Reshaping a minibinder against a cupin protein

The surface this binder covers is a patch of beta strands and loops with a helix at one edge. It belongs to a cupin domain-containing protein from Pseudomonadota, and it offers a mix of aromatic rings, prolines, threonines and acidic side chains.

Target sequence: MSATAPKLAEVFAVLNPDLSVSTVPVTPSIYTDLDTNFDHFKGRVLISEYAFATDWPTWERHPAGDEVVVLLAGRVEMVLRTAEGDASICLDQPGKYVVVPAGTWHTAKTSVPTRMLFVTPGEGTENRTEL

The binder is an 85-residue minibinder with four helices.

Starting sequence: QFDDEEAIKRARAFILGLLKELDENGEEVSVDNIRKILSKNISFNRASSAIKALLKENDELKDFDFSGDDAFELIFALAEELRNQ

Modelled complex:
């Protein structure tokens, strides 16, 4: 283990079913590594930091549990599809967060550089262009 | 502020990993097969900025919206280019 504390954007954490943590270096292959290396995220939670500056291309959901999304910088509109319709939740100050309930279709919209921390139950994740 | 060079490296690696998965599954490179894989990918939406950075380097693709079903067509186009390098 390194003597220095890594930045979350450089090393992700995976919470395993036994509550131990595996660390995942963010290399150019990170997206493929996450998809292939953690038993399809059975019983696992990804703790990650991502940056983006434009709307997400699809809707996403995580049936295995609730997701926490924390704004670190910038501004984002989180759109959650509920039984009553779409709910928009604006995160506009660092530290604001939203809990996305298990199985809830959601997407993110922004037009500025934005960084977010995600706590994501990964098992059964789905992406769709239309609901 | 994000480094476009690093984002482009991540996007290239993402698409090369997709090509590897298609090959290992014995599947052809097609929009439908890409959609099937990416519909289950935990990172797909979160890689969007990296993929957009790679699209900006492509004079034929940079003006298309990376959203909805067009996103998969654009990834297919990038995959074909990387496959031919």
């Amino acid at each position: 283990m390194s003597a220095t504390a890594p930045k979350l954007a450089e090393v992700f954490a995976v919470l395993n079913p036994d509550l131990s943590v595996s660390t995942v270096p963010v290399t150019p292959s990170i997206y493929t590594d996450l998809d292939t290396n953690f038993d399809h995220f059975k019983g696992r939670v990804l703790i990650s930091e991502y940056a983006f500056a434009t709307d997400w291309p699809t809707w996403e959901r995580h049936p295995a549990g609730d997701e926490v999304v924390v704004l670190l910088a910038g501004r984002v509109e989180m759109v959650l599809r509920t039984a009553e319709g779409d709910a928009s939740i604006c995160l506009d100050q660092p530290g604001k967060y939203v809990v996305v309930p298990a199985g809830t279709w959601h997407t993110a919209k922004t037009s500025v550089p934005t960084r977010m921390l995600f706590v994501t139950p990964g098992e059964g994740t789905e992406n769709r262009t239309e609901l | 502020q994000f480094d476009d060079e690093e984002a482009i490296k991540r996007a290239r690696a993402f698409i090369l990993g997709l090509l590897k998965e298609l090959d290992e599954n014995g599947e052809e490179v097609s929009v439908d097969n890409i959609r099937k894989i990416l519909s289950k990918n935990i990172s797909f939406n979160r890689a969007s900025s990296a993929i957009k950075a790679l699209l900006k380097e492509n004079d034929e693709l940079k003006d298309f919206d990376f959203s909805g079903d067009d996103a998969f067509e654009l990834i297919f186009a990038l995959a074909e280019e990387l496959r031919n390098q």

Each mutant is made from the working design, meaning the best one so far, and compared with it. All structures and binding changes here are computed by a model, and none is measured.

Does binding drop with the substitutions F14H and N45W? Yes, it is predicted to drop sharply. Binder F14 originally rests against target Y31, while N45, in helix 3, touches target W56 and hydrogen bonds to T58 and E60. The mutant has no reliable bound arrangement. Tryptophan probably cannot fit asparagine's small polar niche, although F14H may share the blame.

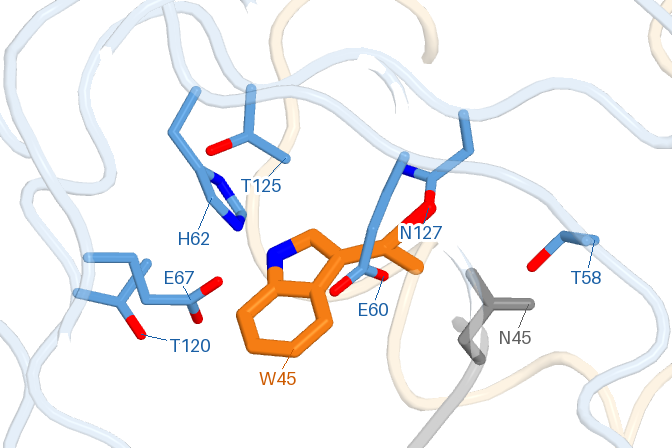
N45W, with the old side chain in gray, the new one in orange and target residues, including T58 and E60, in blue. The close-ups each come from a single predicted structure, whose polar contacts are dashed; the discussion ignores those that don't recur across predictions.

Would L18P with R46E give the target a stronger partner? No, a far weaker one is predicted. Binder R46 lies against target Y50 and F118, forms salt bridges with E60 and E67, and hydrogen bonds to T120. The model cannot place the mutant with confidence. Glutamate would likely repel those two acids, and proline could disrupt helix 1, even though L18 has no steady target contact.

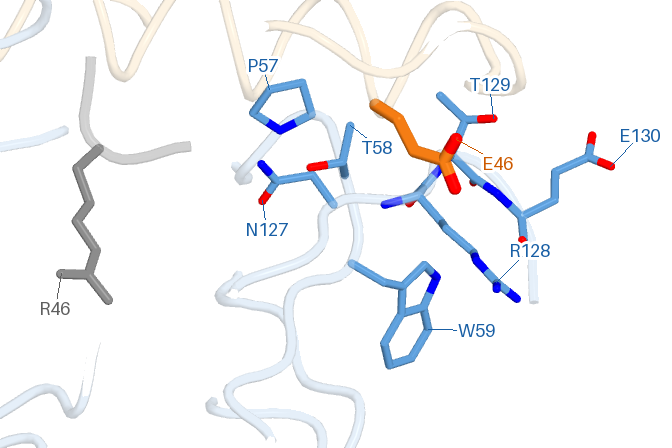
R46E, with the mutant laid onto the earlier design's pose, and target residues including P57, W59 and N127.

What is the effect of N41L with R46Y? It is very unfavourable: predicted binding suffers badly. Binder N41 starts with a backbone hydrogen bond to target N127, but no dependable pose emerges after the change. Tyrosine cannot replace arginine's salt bridges, which suggests that bulk alone is insufficient at position 46, though N41L is not tested separately.

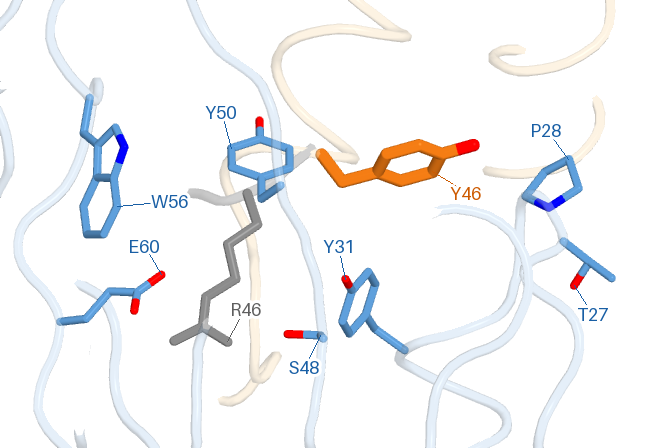
R46Y, with target residues including Y50, W56 and E60.

Do L38N and N45L strengthen the binder's hold? No, modelled binding gets much weaker, and the binder finds no convincing position. Binder L38 had reached target N127 through its backbone. Leucine at 45 is close to asparagine in size but lacks the polar groups that bond to target T58 and E60, a plausible contributor to the loss.

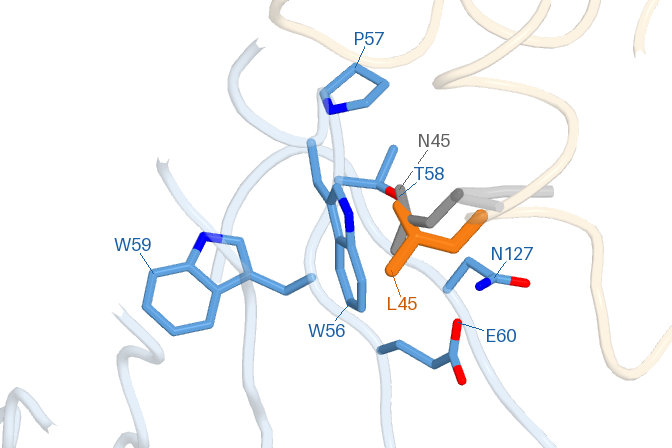
N45L, with target residues including W56, T58 and E60.

Does binding fall with I42P and K52E? Yes, the prediction is that it falls. Binder I42, in a loop, nestles against target L46 and T120, whereas proline touches T125 instead. Binder position 52 keeps its contacts with target T54, while binder D69 stops packing against T129. Lost hydrophobic packing may matter, as may added negative charge near an acidic surface.

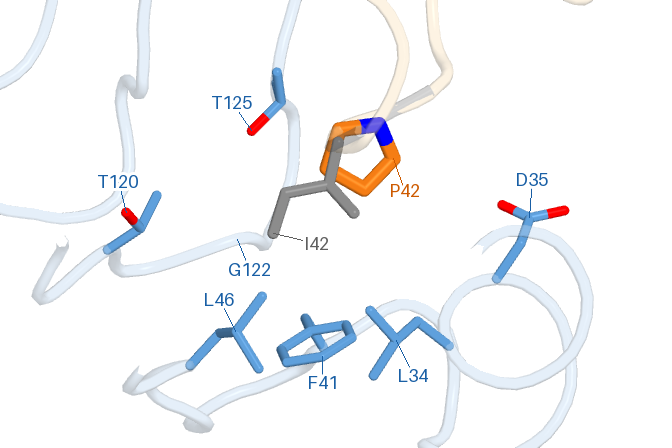
I42P, with target residues including L46, T120 and T125.

Could A47V make a stronger partner? Yes, the model predicts a stronger one. Both alanine and valine at this helix 3 position lean on target Y31, and the larger valine may cover the ring more fully. A47V joins the working design.

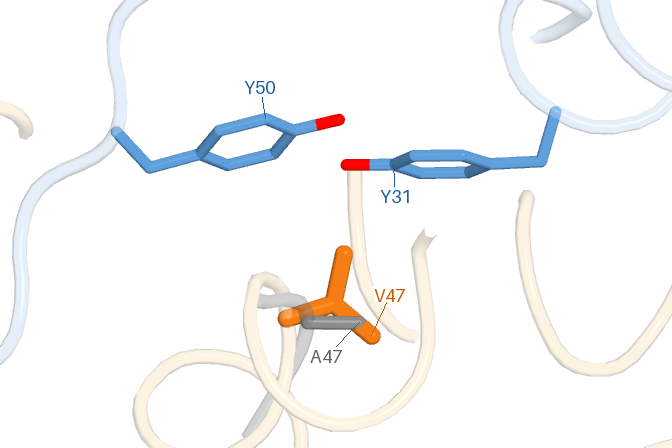
A47V, with target Y31 and Y50.

How do D23E, V29L, S43G and L55A together affect binding? Favourably: predicted binding improves. Only position 43 contacts the target, where serine's packing against Y31 gives way to glycine grazing Y31 and Y50. Binder F2 gains contacts with target F52 and A53, binder N41 reaches Y31, and binder E21 no longer sits near the like charge of target D35. Binder V47 loses Y31, and binder G68 loses a backbone hydrogen bond to target P57. Glycine may let the interface resettle, but no single substitution can be credited. All four are carried forward.

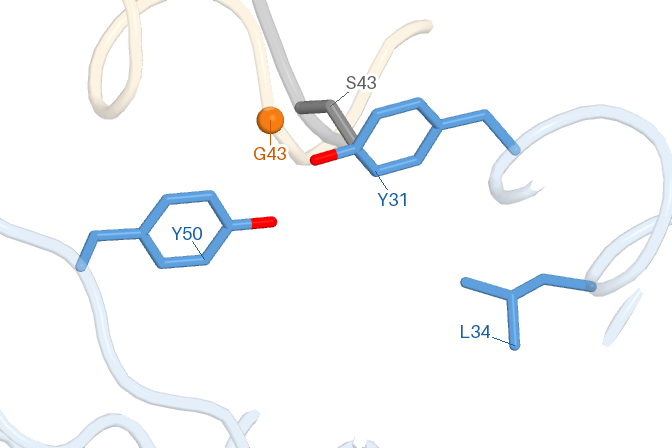
S43G, with target Y31, L34 and Y50.

Do S39H and K52E tighten the hold? No, computed binding gets weaker. Binder position 39 keeps its backbone bond to target N127, and 52 still bonds to T54, though binder R46 loses contact with target W56. The contacts explain little, but K52E has now appeared in two weaker mutants, hinting that the charge reversal is unwelcome.

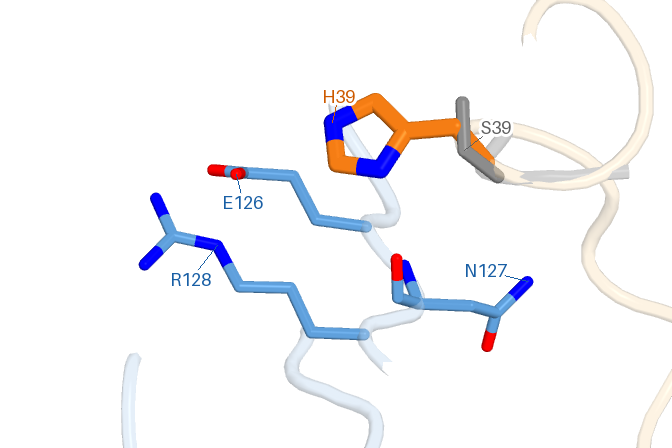
S39H, with target E126, N127 and R128.

Does binding decline with L38K, S39Q, F44G and K52R? Yes, it declines steeply in the prediction, leaving no trustworthy pose. Beforehand, binder positions 38 and 39 bond to target N127, K52 bonds to T54, and F44 covers P57 and T58. Glycine removes that aromatic cover and may loosen helix 3, making it a reasonable suspect among the four.

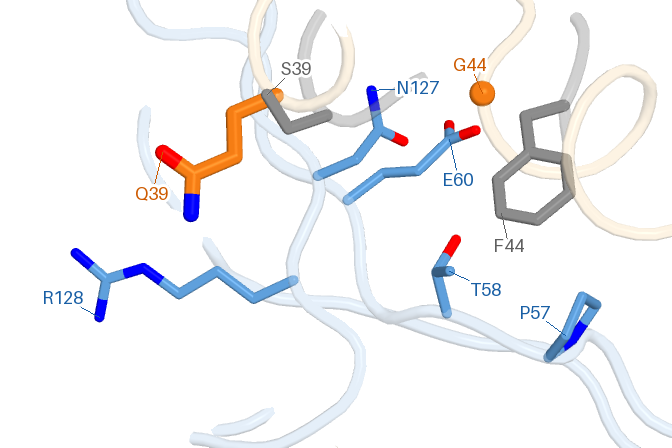
S39Q and F44G, with target residues including P57, T58 and N127.

Would F14V, L38V, K40F and F66G offer the target a stronger partner? No, a much weaker one is expected, and its placement is uncertain. In the working design, binder F14 and F66 meet target Y31 and P57 respectively, L38 bonds to N127, and K40 skims T125 and N127. Removing two contacting rings could be costly, although the individual effects cannot be separated.

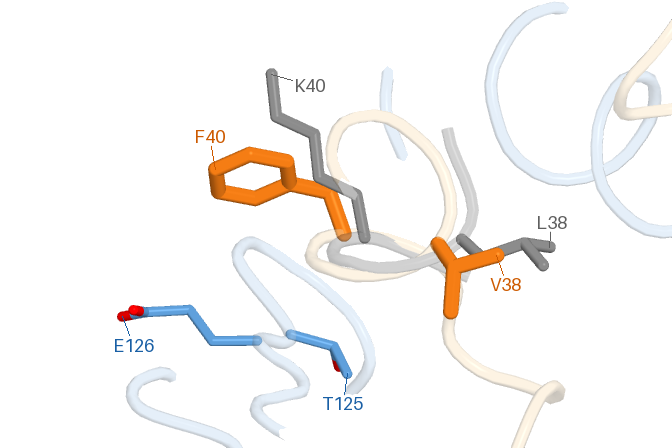
K40F and L38V, with target T125 and E126.

What do R10E and L16F do to binding? Their effect is neutral: predicted binding is about the same. Binder position 10 trades a glancing contact with target A9 for one with Y50, and position 16 loses its faint touch on P28. These helix 1 contacts seem too marginal to matter much, and neither substitution is kept.

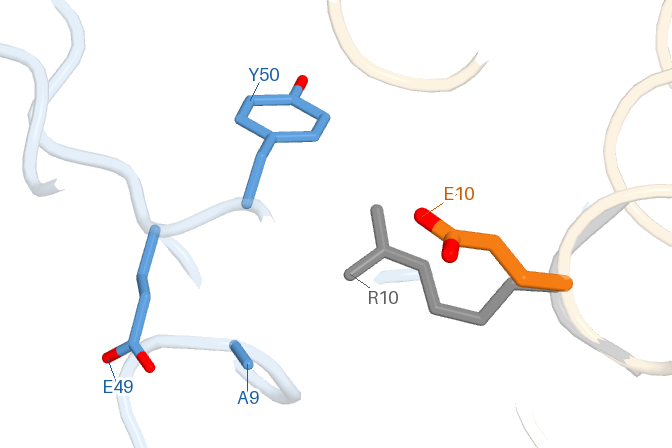
R10E, with target A9, E49 and Y50.

Do I42Q and G43F strengthen the grip? No, modelled binding stays roughly where it was. Binder I42 contacts target Y31, L46 and T120, while glutamine lies against G122 and T125. The new phenylalanine at 43 meets target Y31, L34 and L46, perhaps making up for the hydrophobic contact its neighbour gives up. The working design is unchanged.

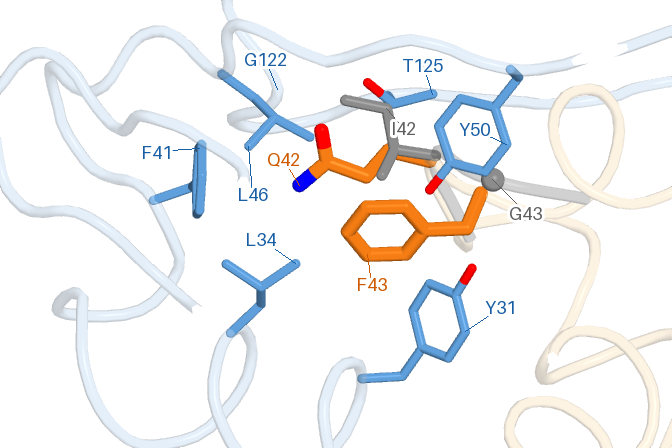
I42Q and G43F, with target residues including Y31, L34, L46 and T125.

Does binding drop with F14L alone? Yes, it is predicted to drop. Leucine still touches target Y31, but probably matches that ring less well than phenylalanine does. Elsewhere, binder R10 gains contact with target V26, and binder E6 comes near the like charge of target E10, which may add a penalty.

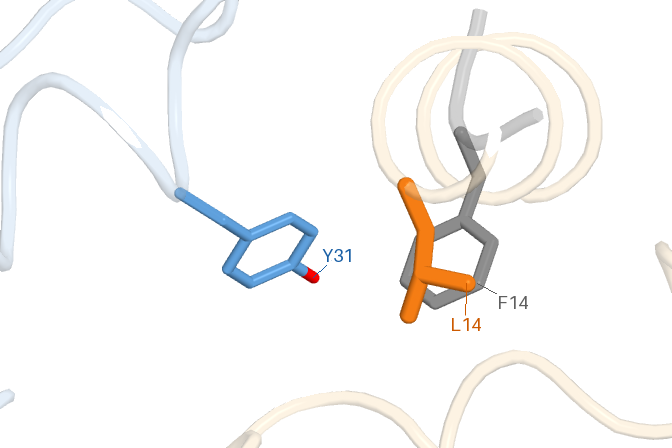
F14L, with target Y31.

Could L16I, G17D, N45L and R46K yield a stronger partner? No, the computed result is a far weaker one. The binder shifts, with I16 making no steady contact and D17 bonding to target T32. Leucine at 45 touches target W56 and P57 and bonds to Y50 through its backbone, but the bonds to T58 and E60 are gone. Lysine at 46 still meets Y50 and F118, yet makes neither salt bridge nor the bond to T120. Positive charge alone appears insufficient to preserve this network, at least alongside these other substitutions.

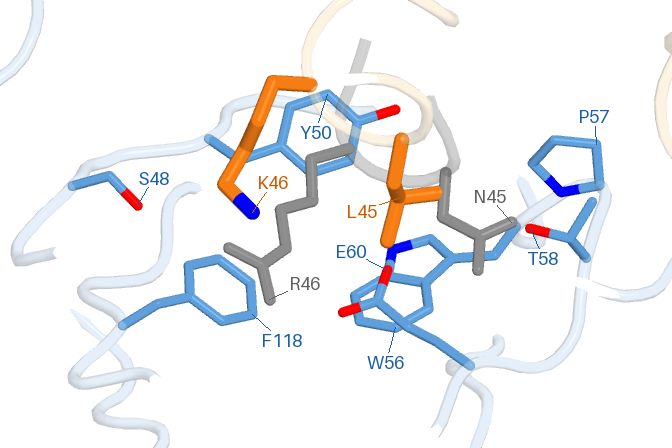
R46K and N45L, with target residues including Y50, T58, E60 and F118.

How does E27L affect binding? Very unfavourably: predicted binding suffers greatly. Neither side chain at this binder loop position has a steady target contact. Binder F2 loses target A53 and binder R46 loses W56, but these small changes do not explain so large an effect.

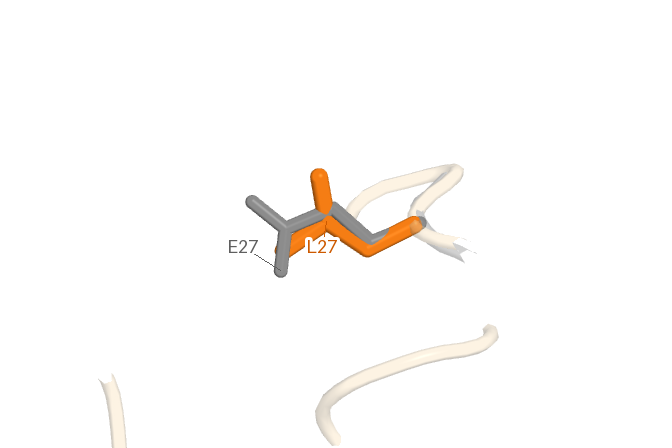
E27L, with the old binder laid onto the new pose and no target residue close enough to draw.

Do K20M and V47N strengthen the binder's hold? Yes, they strengthen predicted binding. Binder V47 had been resting against target Y50, and asparagine instead hydrogen bonds to Y31, a sensible pairing for a ring that carries a hydroxyl. Lysine at 20 brushed target S29, and methionine brushes both P28 and S29. Binder L16 also settles against target P28, and binder I42 reaches H62. The new hydrogen bond is an appealing explanation, but either substitution could contribute. Both enter the working design.

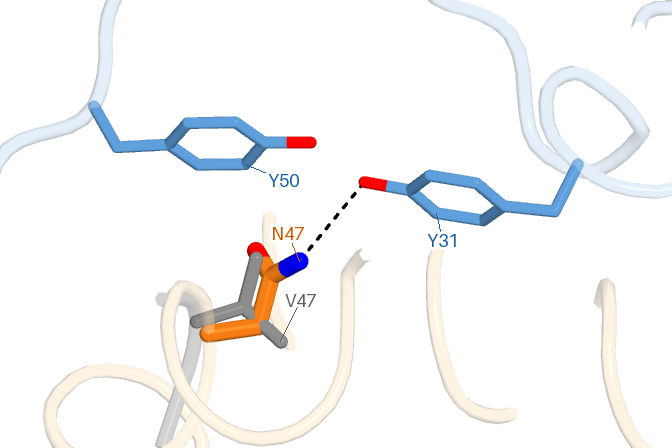
V47N, with target Y31 and Y50.

Does binding fall with N58S? No, it holds about steady in the model. This binder loop position makes no lasting target contact with either side chain, which fits the neutral result. The working design keeps N58.

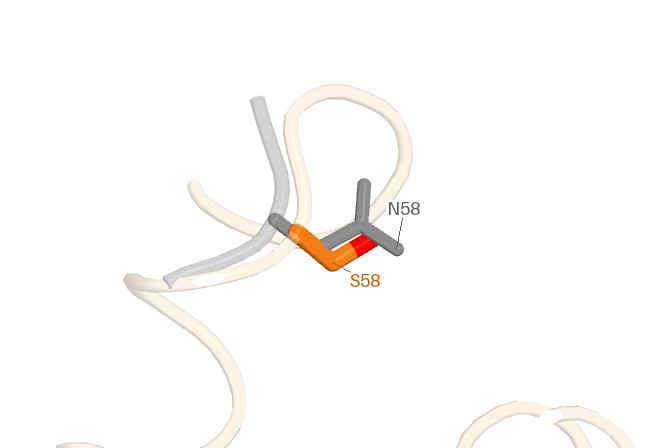
N58S, with no target residue close enough to draw.

Would R10I, G17V, S39H and S49D give the target a stronger partner? No, a far weaker one is predicted. Binder S49 sits against target F52 and hydrogen bonds to A53 and T54, whereas aspartate merely grazes T32 in a shifted pose. Binder I10 and V17, at formerly marginal positions, now press on target residues including T58 and P57 respectively. Binder position 39 loses its bond to N127, and binder F14 leaves Y31. A charged group may fit poorly in serine's snug site, though all four substitutions are potential causes.

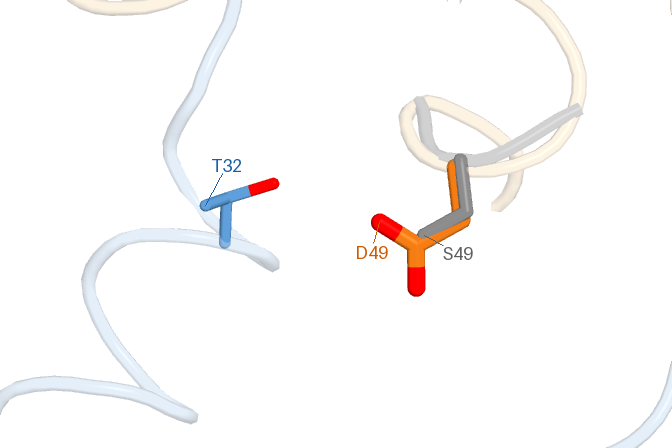
S49D, with the old binder laid onto the new pose, and target T32.

The best design overall is the one produced by K20M and V47N, which also carries D23E, V29L, S43G and L55A. Relative to the start, position 47 has changed by A47N. Its predicted binding is far better than the starting design's, and its interface is modelled with confidence.

Final sequence: QFDDEEAIKRARAFILGLLMELEENGEELSVDNIRKILSKNIGFNRNSSAIKALAKENDELKDFDFSGDDAFELIFALAEELRNQ

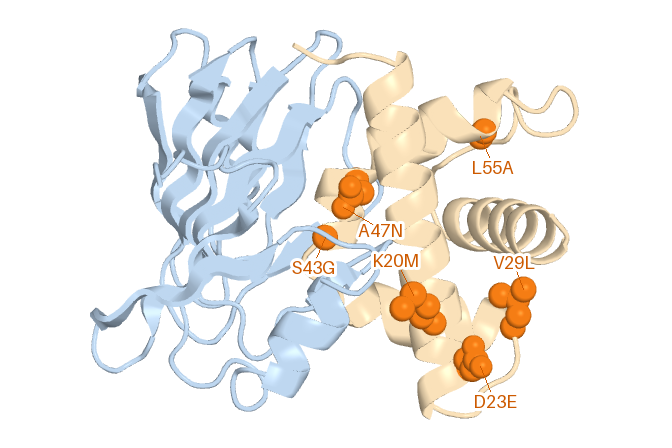
The whole final complex, with the target in pale blue, the binder in pale orange and side chains that differ from the start as orange spheres.

The predictions favor a binder whose helix 3 supplies a polar centre: asparagine at 45 for target T58 and E60, arginine at 46 for E60, E67 and the nearby aromatic rings, and a small hydrogen-bonding serine at 49 for A53 and T54. These preferences are inferred from contacts and from mutants with several substitutions. At binder position 47, valine beats alanine, and the best design uses asparagine to bond with target Y31.

Around that centre, the predictions favor hydrophobic cover. Phenylalanine at binder position 14 suits target Y31 better than leucine does, binder F44 and F66 cover P57, and binder F2 lies along A51 to A53. Target L46 can be served about equally by isoleucine and glycine at binder positions 42 and 43, or by glutamine and phenylalanine. The binder backbone at 38, 39 and 41 holds target N127.

The changes to avoid, going by the predictions, are replacing binder N45 or R46, stripping away contacting rings, and probably placing acids at 49 or 52 or proline at 42. Binder E27 is also worth keeping, since a residue with no steady target contact can still matter greatly to modelled binding.